The target is a transcriptional regulator from Erythrobacteraceae.

Target sequence: MNCESNPARKAFLRAHELAGGHSALARVCECTPGNIHQLVAKGSVLPGRHVLKVEAATGVPRYELRPDLYPRDDTPASQAFPPAADAAS

Starting minibinder: SEEEEKQELFNEIQNMHFVALVRSLRRTARGAGLSNRQADEVIEAADEPMVEAATELAEAIMKAMQ

Backbone model:
């Protein structure tokens, strides 16, 4: 199970390269270089809590870094369930 | 190492809760009629409080596991 073709993973690696490596990206994310190293080594995607800072620093868009958290405008309307607001009113 | 494994677990728990908060906030905003762009603005404004909440939750969970 050594999966490889994950667009969010690829976007993370691009952001890592654009930021200038482990230490530089760690500074952007306000975490340790060791943590960034582990994310890269383990095949991770960018943690959601870092997405906006990394977008601001590198230009890699949030919808590429974490499309599951930041869908594009043309995502089908049913992505979010209607809330039970009527039940509360 | 064991220390690295504990840190990785903390980071994973922290990220799980942060992700849940973002998804809940977007779902609520969209249900209230906001566009995705408007929901992004709300999420941006709430980003720091959500990170802090996720950190506190992860700390509490790690303590409970000891």
């Amino acid at each position: 199970m050594n999966c490889e073709s994950n667009p969010a993973r690829k976007a993370f690696l691009r952001a890592h390269e654009l930021a200038g490596g482990h230490s530089a990206l760690a500074r952007v994310c306000e975490c340790t270089p060791g943590n960034i190293h582990q994310l890269v080594a383990k095949g991770s995607v960018l943690p959601g809590r870092h997405v906006l800072k990394v977008e601001a620093a590198t230009g890699v868009p949030r919808y590429e870094l974490r499309p599951d958290l930041y869908p594009r405008d043309d995502t089908p309307a049913s992505q979010a369930f209607p809330p039970a607001a009527d039940a509360a009113s | 190492s064991e220390e690295e494994e504990k840190q990785e677990l903390f980071n994973e728990i922290q990220n799980m809760h942060f992700v849940a908060l973002v998804r809940s906030l977007r779902r609520t905003a969209r249900g209230a009629g906001l566009s995705n762009r408007q929901a992004d603005e709300v999420i941006e404004a709430a980003d720091e409080p959500m990170v802090e909440a996720a950190t506190e939750l992860a700390e509490a969970i790690m303590k409970a596991m000891q």

All structures and binding changes here are computed predictions, not laboratory measurements.

Does Asp40Gln/Asp47His improve recognition of the target? In the binder's second helix, Asp40 forms a salt bridge with target Arg62, and Asp47 rests against target Leu52.

Prediction: No, recognition worsens. Gln40 meets target Tyr70, and His47 adds a hydrogen bond to target Arg49's backbone, but these may not repay the lost bridge. The starting design remains the running best.

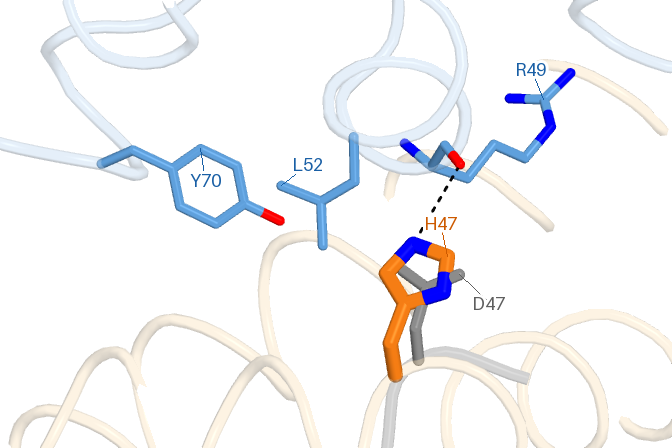
Asp47His with target Arg49, Leu52 and Tyr70; close-ups show the old side chain gray, the new one orange and target residues blue. Here and below, any dashes link polar atoms that lie close in one sampled model; the text counts only contacts that most of the models share.

Could Phe18Glu cost the binder some of its grip? Phe18, in the first helix, lies against target Gly48 and Arg49.

Prediction: Yes, the grip loosens. The binder shifts, with Glu18 reaching target Arg66 and Leu69, while binder Glu8 and Gln14 lose hydrogen bonds. The ring probably helps seat the helix, and it stays.

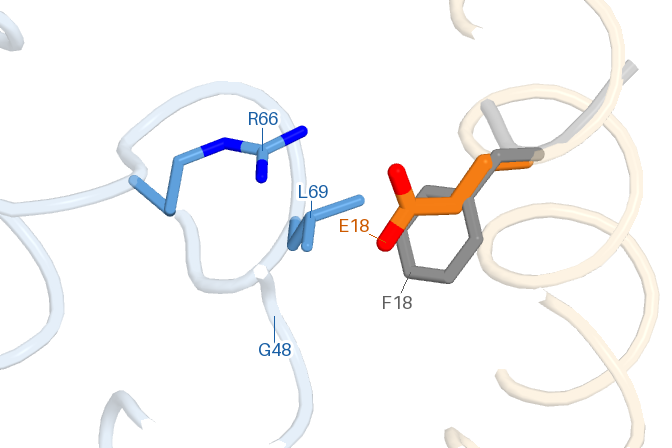
Phe18Glu, with the old binder overlaid on the new pose, near target Gly48, Arg66 and Leu69.

Does Asn15Glu/Asp47Gln favour binding or disfavour it? First-helix Asn15 touches target Pro47 and hydrogen-bonds to target Gly48's backbone; Asp47 touches target Leu52.

Prediction: Favours it, and both swaps carry forward. Those contacts persist, while Glu15 adds salt bridges to target Arg49 and Arg66, and Gln47 hydrogen-bonds to target Tyr70. An acid plausibly suits these arginines, though either swap could account for the gain.

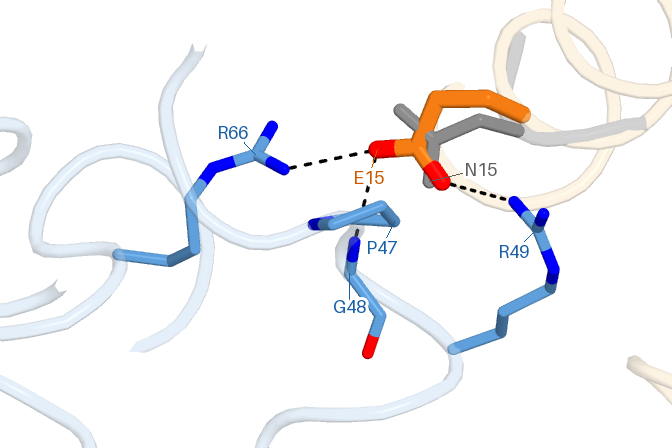
Asn15Glu with target Pro47, Gly48, Arg49 and Arg66.

What is the expected affinity change for Gln14Ile? First-helix Gln14 leans on target Arg49 and hydrogen-bonds to it.

Prediction: An increase, so Ile14 joins the running best. The hydrogen bond goes but the packing remains, suggesting that a nonpolar side chain fits well along the arginine's hydrocarbon stem.

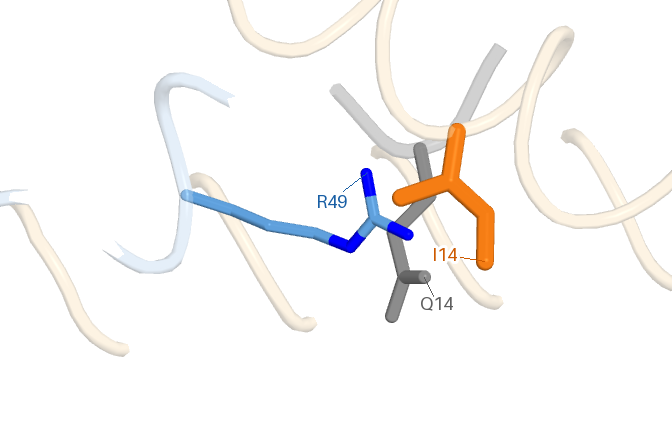
Gln14Ile beside target Arg49.

What happens to affinity when Ala45Lys is introduced? Ala45, in the second helix, has no lasting contact with the target.

Prediction: Affinity holds steady. Lysine finds no partner either, which is probably why, and the swap is not kept.

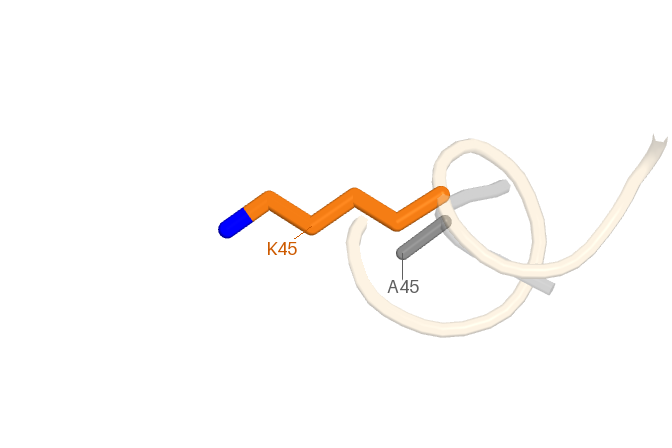
Ala45Lys, with no target residue near enough to draw.

Is binding tighter, looser or the same with Ile14Glu/Arg30Leu? Ile14 lies along target Arg49, while first-helix Arg30 now makes no regular contact.

Prediction: Looser, and both swaps are dropped. Glu14 forms a salt bridge with target Arg49, as does binder Arg37 with target Asp73, and Leu30 stays unengaged. These contacts do not explain the decline.

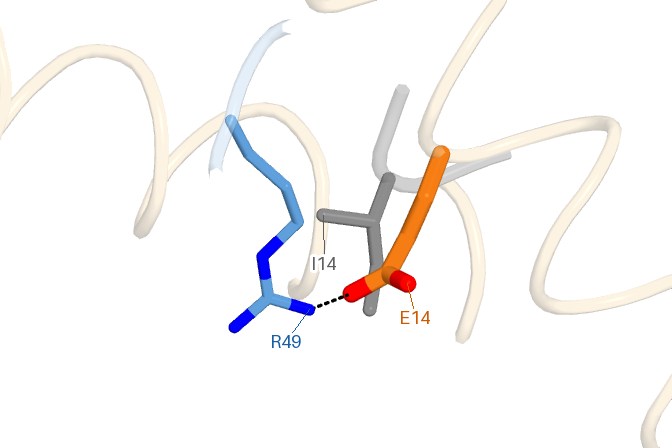
Ile14Glu beside target Arg49.

Does Glu15Gln/Arg37His improve recognition? Glu15 bridges target Arg49 and Arg66, and second-helix Arg37 rests on target Asp73.

Prediction: No, recognition worsens sharply, so the running best stands. Gln15 still holds target Pro47 and Gly48 but cannot form salt bridges, and His37 loses touch. The missing negative charge is a likely cause, though position 37 may contribute.

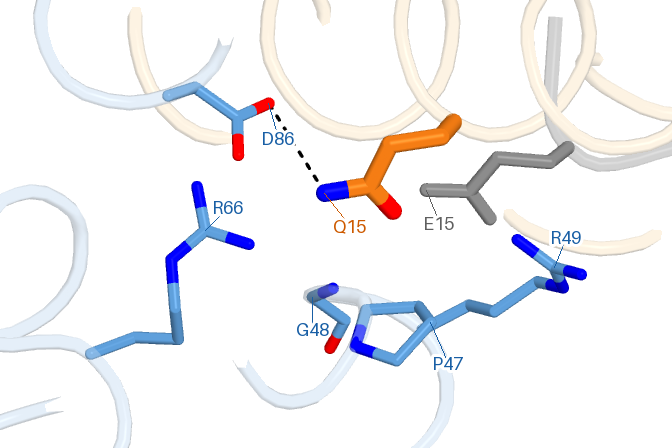
Glu15Gln with target Pro47, Gly48, Arg49, Arg66 and Asp86.

Could Ile14Tyr/Arg37Trp cost the binder some grip? Ile14 contacts target Arg49, and Arg37 contacts target Asp73.

Prediction: Yes, the grip loosens greatly. Tyr14 still meets target Arg49 and Trp37's backbone hydrogen-bonds to target Asp73, but binder Gln47 loses a hydrogen bond to target Arg49's backbone. One or both rings may be too bulky, and neither is kept.

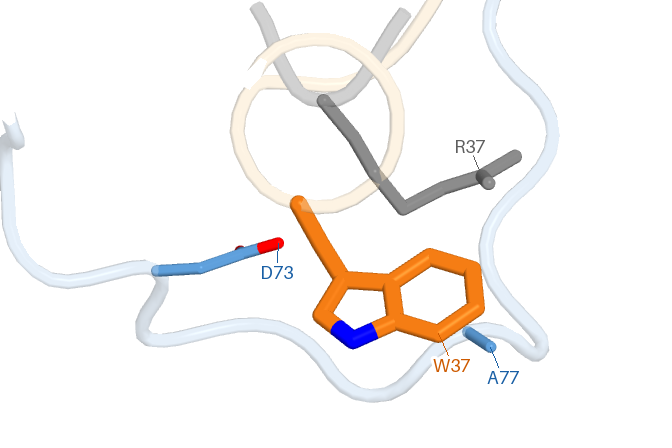
Arg37Trp near target Asp73 and Ala77.

Does Phe18Ile/Arg37Val favour binding or disfavour it? Phe18 covers target Gly48 and Arg49, while Arg37 touches target Asp73.

Prediction: Disfavours it, leaving the running best unchanged. Ile18 keeps the ring's partners, Val37 has none, and binder Glu15 loses its bridge to target Arg49. Perhaps the ring helps position that arginine, but the swaps cannot be separated.

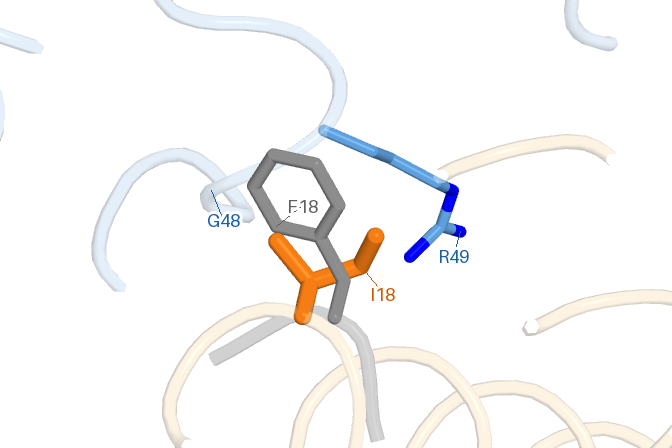
Phe18Ile against target Gly48 and Arg49.

What affinity change is expected for Glu2Pro/Glu44Trp? Glu2 sits unengaged at the start of the first helix; second-helix Glu44 touches target Leu52 and forms a salt bridge with target Arg62.

Prediction: An increase, making this design the running best. Trp44 gives up the bridge but lies against target Leu52, and binder Asp40 gains packing against target Arg62 and Tyr70. A broad ring plausibly suits the leucine, although Pro2, which makes no contact, might also help.

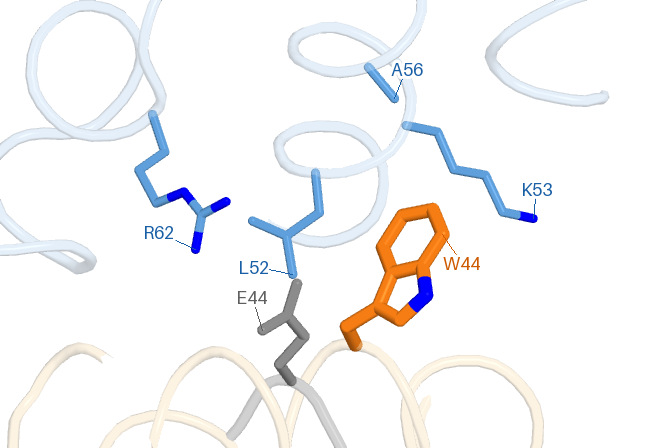
Glu44Trp with target Leu52, Lys53, Ala56 and Arg62.

What happens to affinity when Gln47Asp restores the original residue? Gln47 now only grazes target Arg49, Leu52 and Lys53.

Prediction: Affinity falls steeply, so glutamine stays. Asp47 meets target Leu52, but binder Ile43 loses that contact, and binder Asp40 loses its packing against target Arg62 and Tyr70. Aspartate, shorter and less suited to helices, may disturb how the second helix sits.

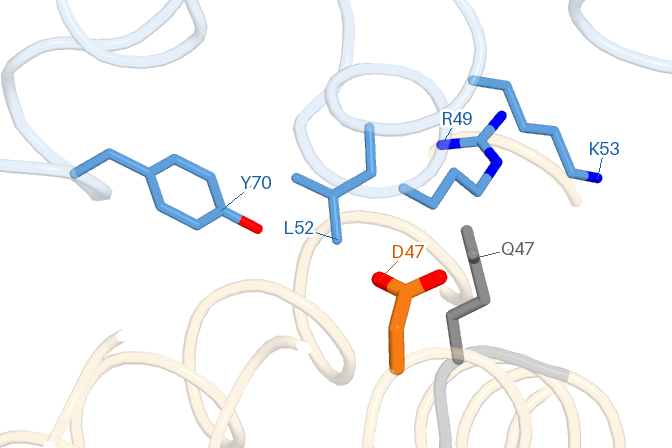
Gln47Asp with target Arg49, Leu52, Lys53 and Tyr70.

What is the verdict on Glu8Arg/Asp40Leu: tighter, looser or the same? First-helix Glu8 pairs with target Lys42, while Asp40 pairs with target Arg62 and touches target Tyr70.

Prediction: Much looser, and the design is set aside. Leu40 nestles against target Arg62, Tyr70 and Phe81, but Arg8 finds no partner and both salt bridges vanish. Added packing apparently cannot replace the charge pairing.

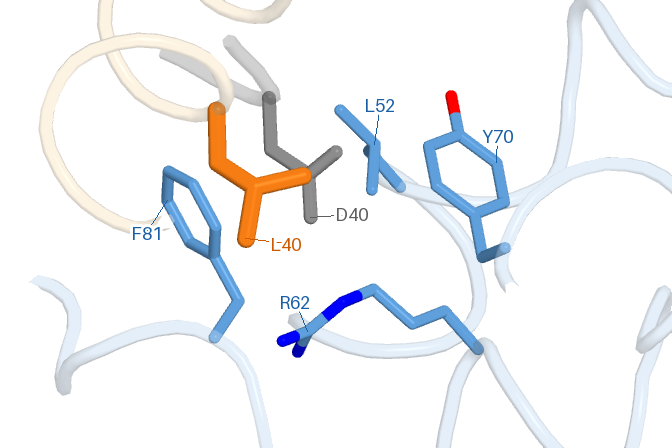
Asp40Leu with target Leu52, Arg62, Tyr70 and Phe81.

Does Gln47Thr/Leu57Lys improve recognition? Gln47 brushes target Arg49, Leu52 and Lys53; Leu57, further along the same helix, has no target partner.

Prediction: No, recognition worsens markedly, and neither swap survives. Neither new residue engages the target, and binder Ile43 again parts from target Leu52. Threonine, like aspartate, may suit the helix poorly, or Lys57 may unsettle the binder's fold.

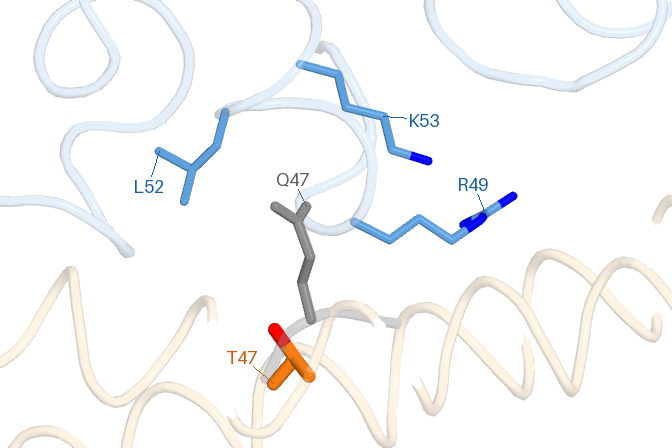
Gln47Thr near target Arg49, Leu52 and Lys53.

Could Ser35Leu cost the binder any grip? Ser35, in the loop between the helices, just skims target Asp74.

Prediction: No, the grip stays about as before. Leu35 makes no lasting contact, suggesting that this position contributes little. The running best keeps serine.

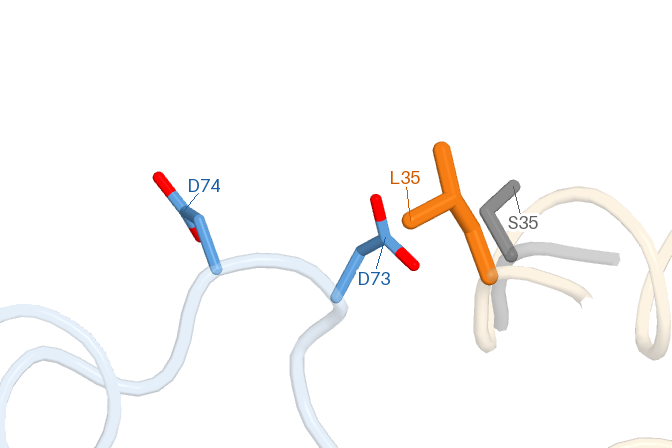
Ser35Leu near target Asp73 and Asp74.

Does Glu4Leu/Glu15Pro favour binding or disfavour it? First-helix Glu4 grazes target Gln38, while Glu15 engages target Pro47, Gly48, Arg49 and Arg66.

Prediction: Strongly disfavours it, so both glutamates stay. Leu4 makes no contact, Pro15 scarcely reaches target Arg49, and binder Glu8 loses its bridge to target Lys42. Proline probably does most of the harm, since it removes the charge and tends to break helices.

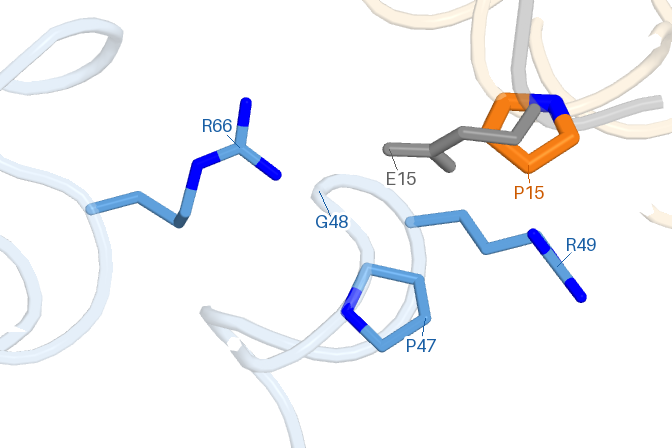
Glu15Pro with target Pro47, Gly48, Arg49 and Arg66.

What affinity change is expected for Gly31Ser? Gly31, late in the first helix, has no consistent target contact.

Prediction: None to speak of, presumably because serine also stays clear of the target. Glycine is retained.

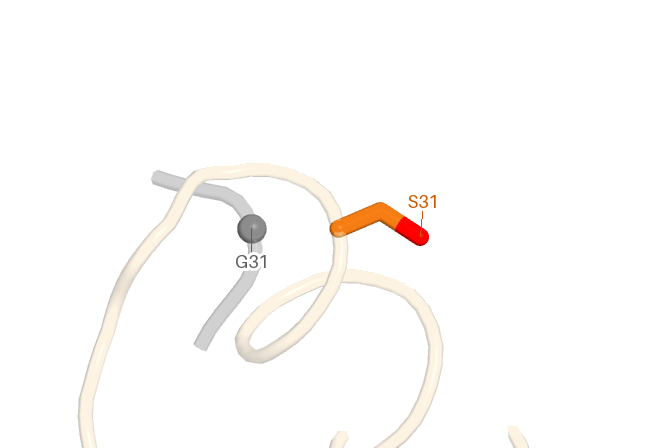
Gly31Ser, with no target residue close enough to show.

The best design overall carries Glu2Pro/Gln14Ile/Asn15Glu/Glu44Trp/Asp47Gln. It is predicted to bind far better than the start, through a confidently modelled interface.

Final sequence: SPEEEKQELFNEIIEMHFVALVRSLRRTARGAGLSNRQADEVIWAAQEPMVEAATELAEAIMKAMQ

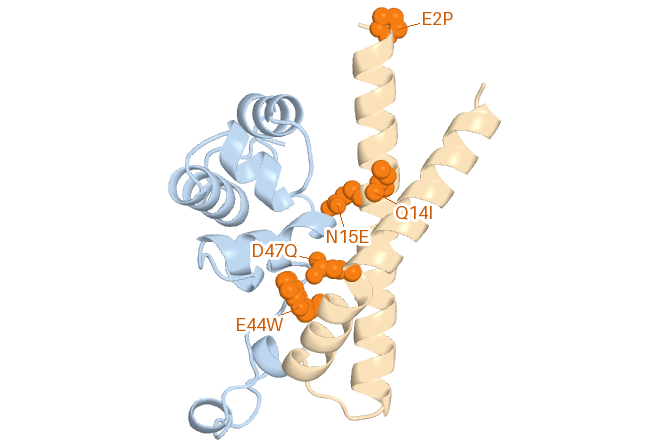
The final complex, with the target pale blue, the binder pale orange and side chains that differ from the start as orange spheres.

What, then, does this target want? The predictions favour acids facing its basic residues: binder Glu15 at target Arg49 and Arg66, binder Glu8 at target Lys42, and binder Asp40 at target Arg62. They also favour nonpolar packing, with binder Ile14 and Phe18 around target Arg49, and binder Ile43 and Trp44 on target Leu52. Glutamine is preferred at binder position 47 despite its light contact. Binder Val19, Arg23 and Arg26, never varied, hold the target stretch from Asp68 to Pro71.

The predictions argue against acids at binder positions 14, 18 and, in the case of aspartate, 47, even where a new salt bridge forms. They also discourage removing the acids at 8, 15 and 40, putting proline at 15, or replacing binder Arg37 beside target Asp73, though these warnings, like the one at 14, rest on paired swaps.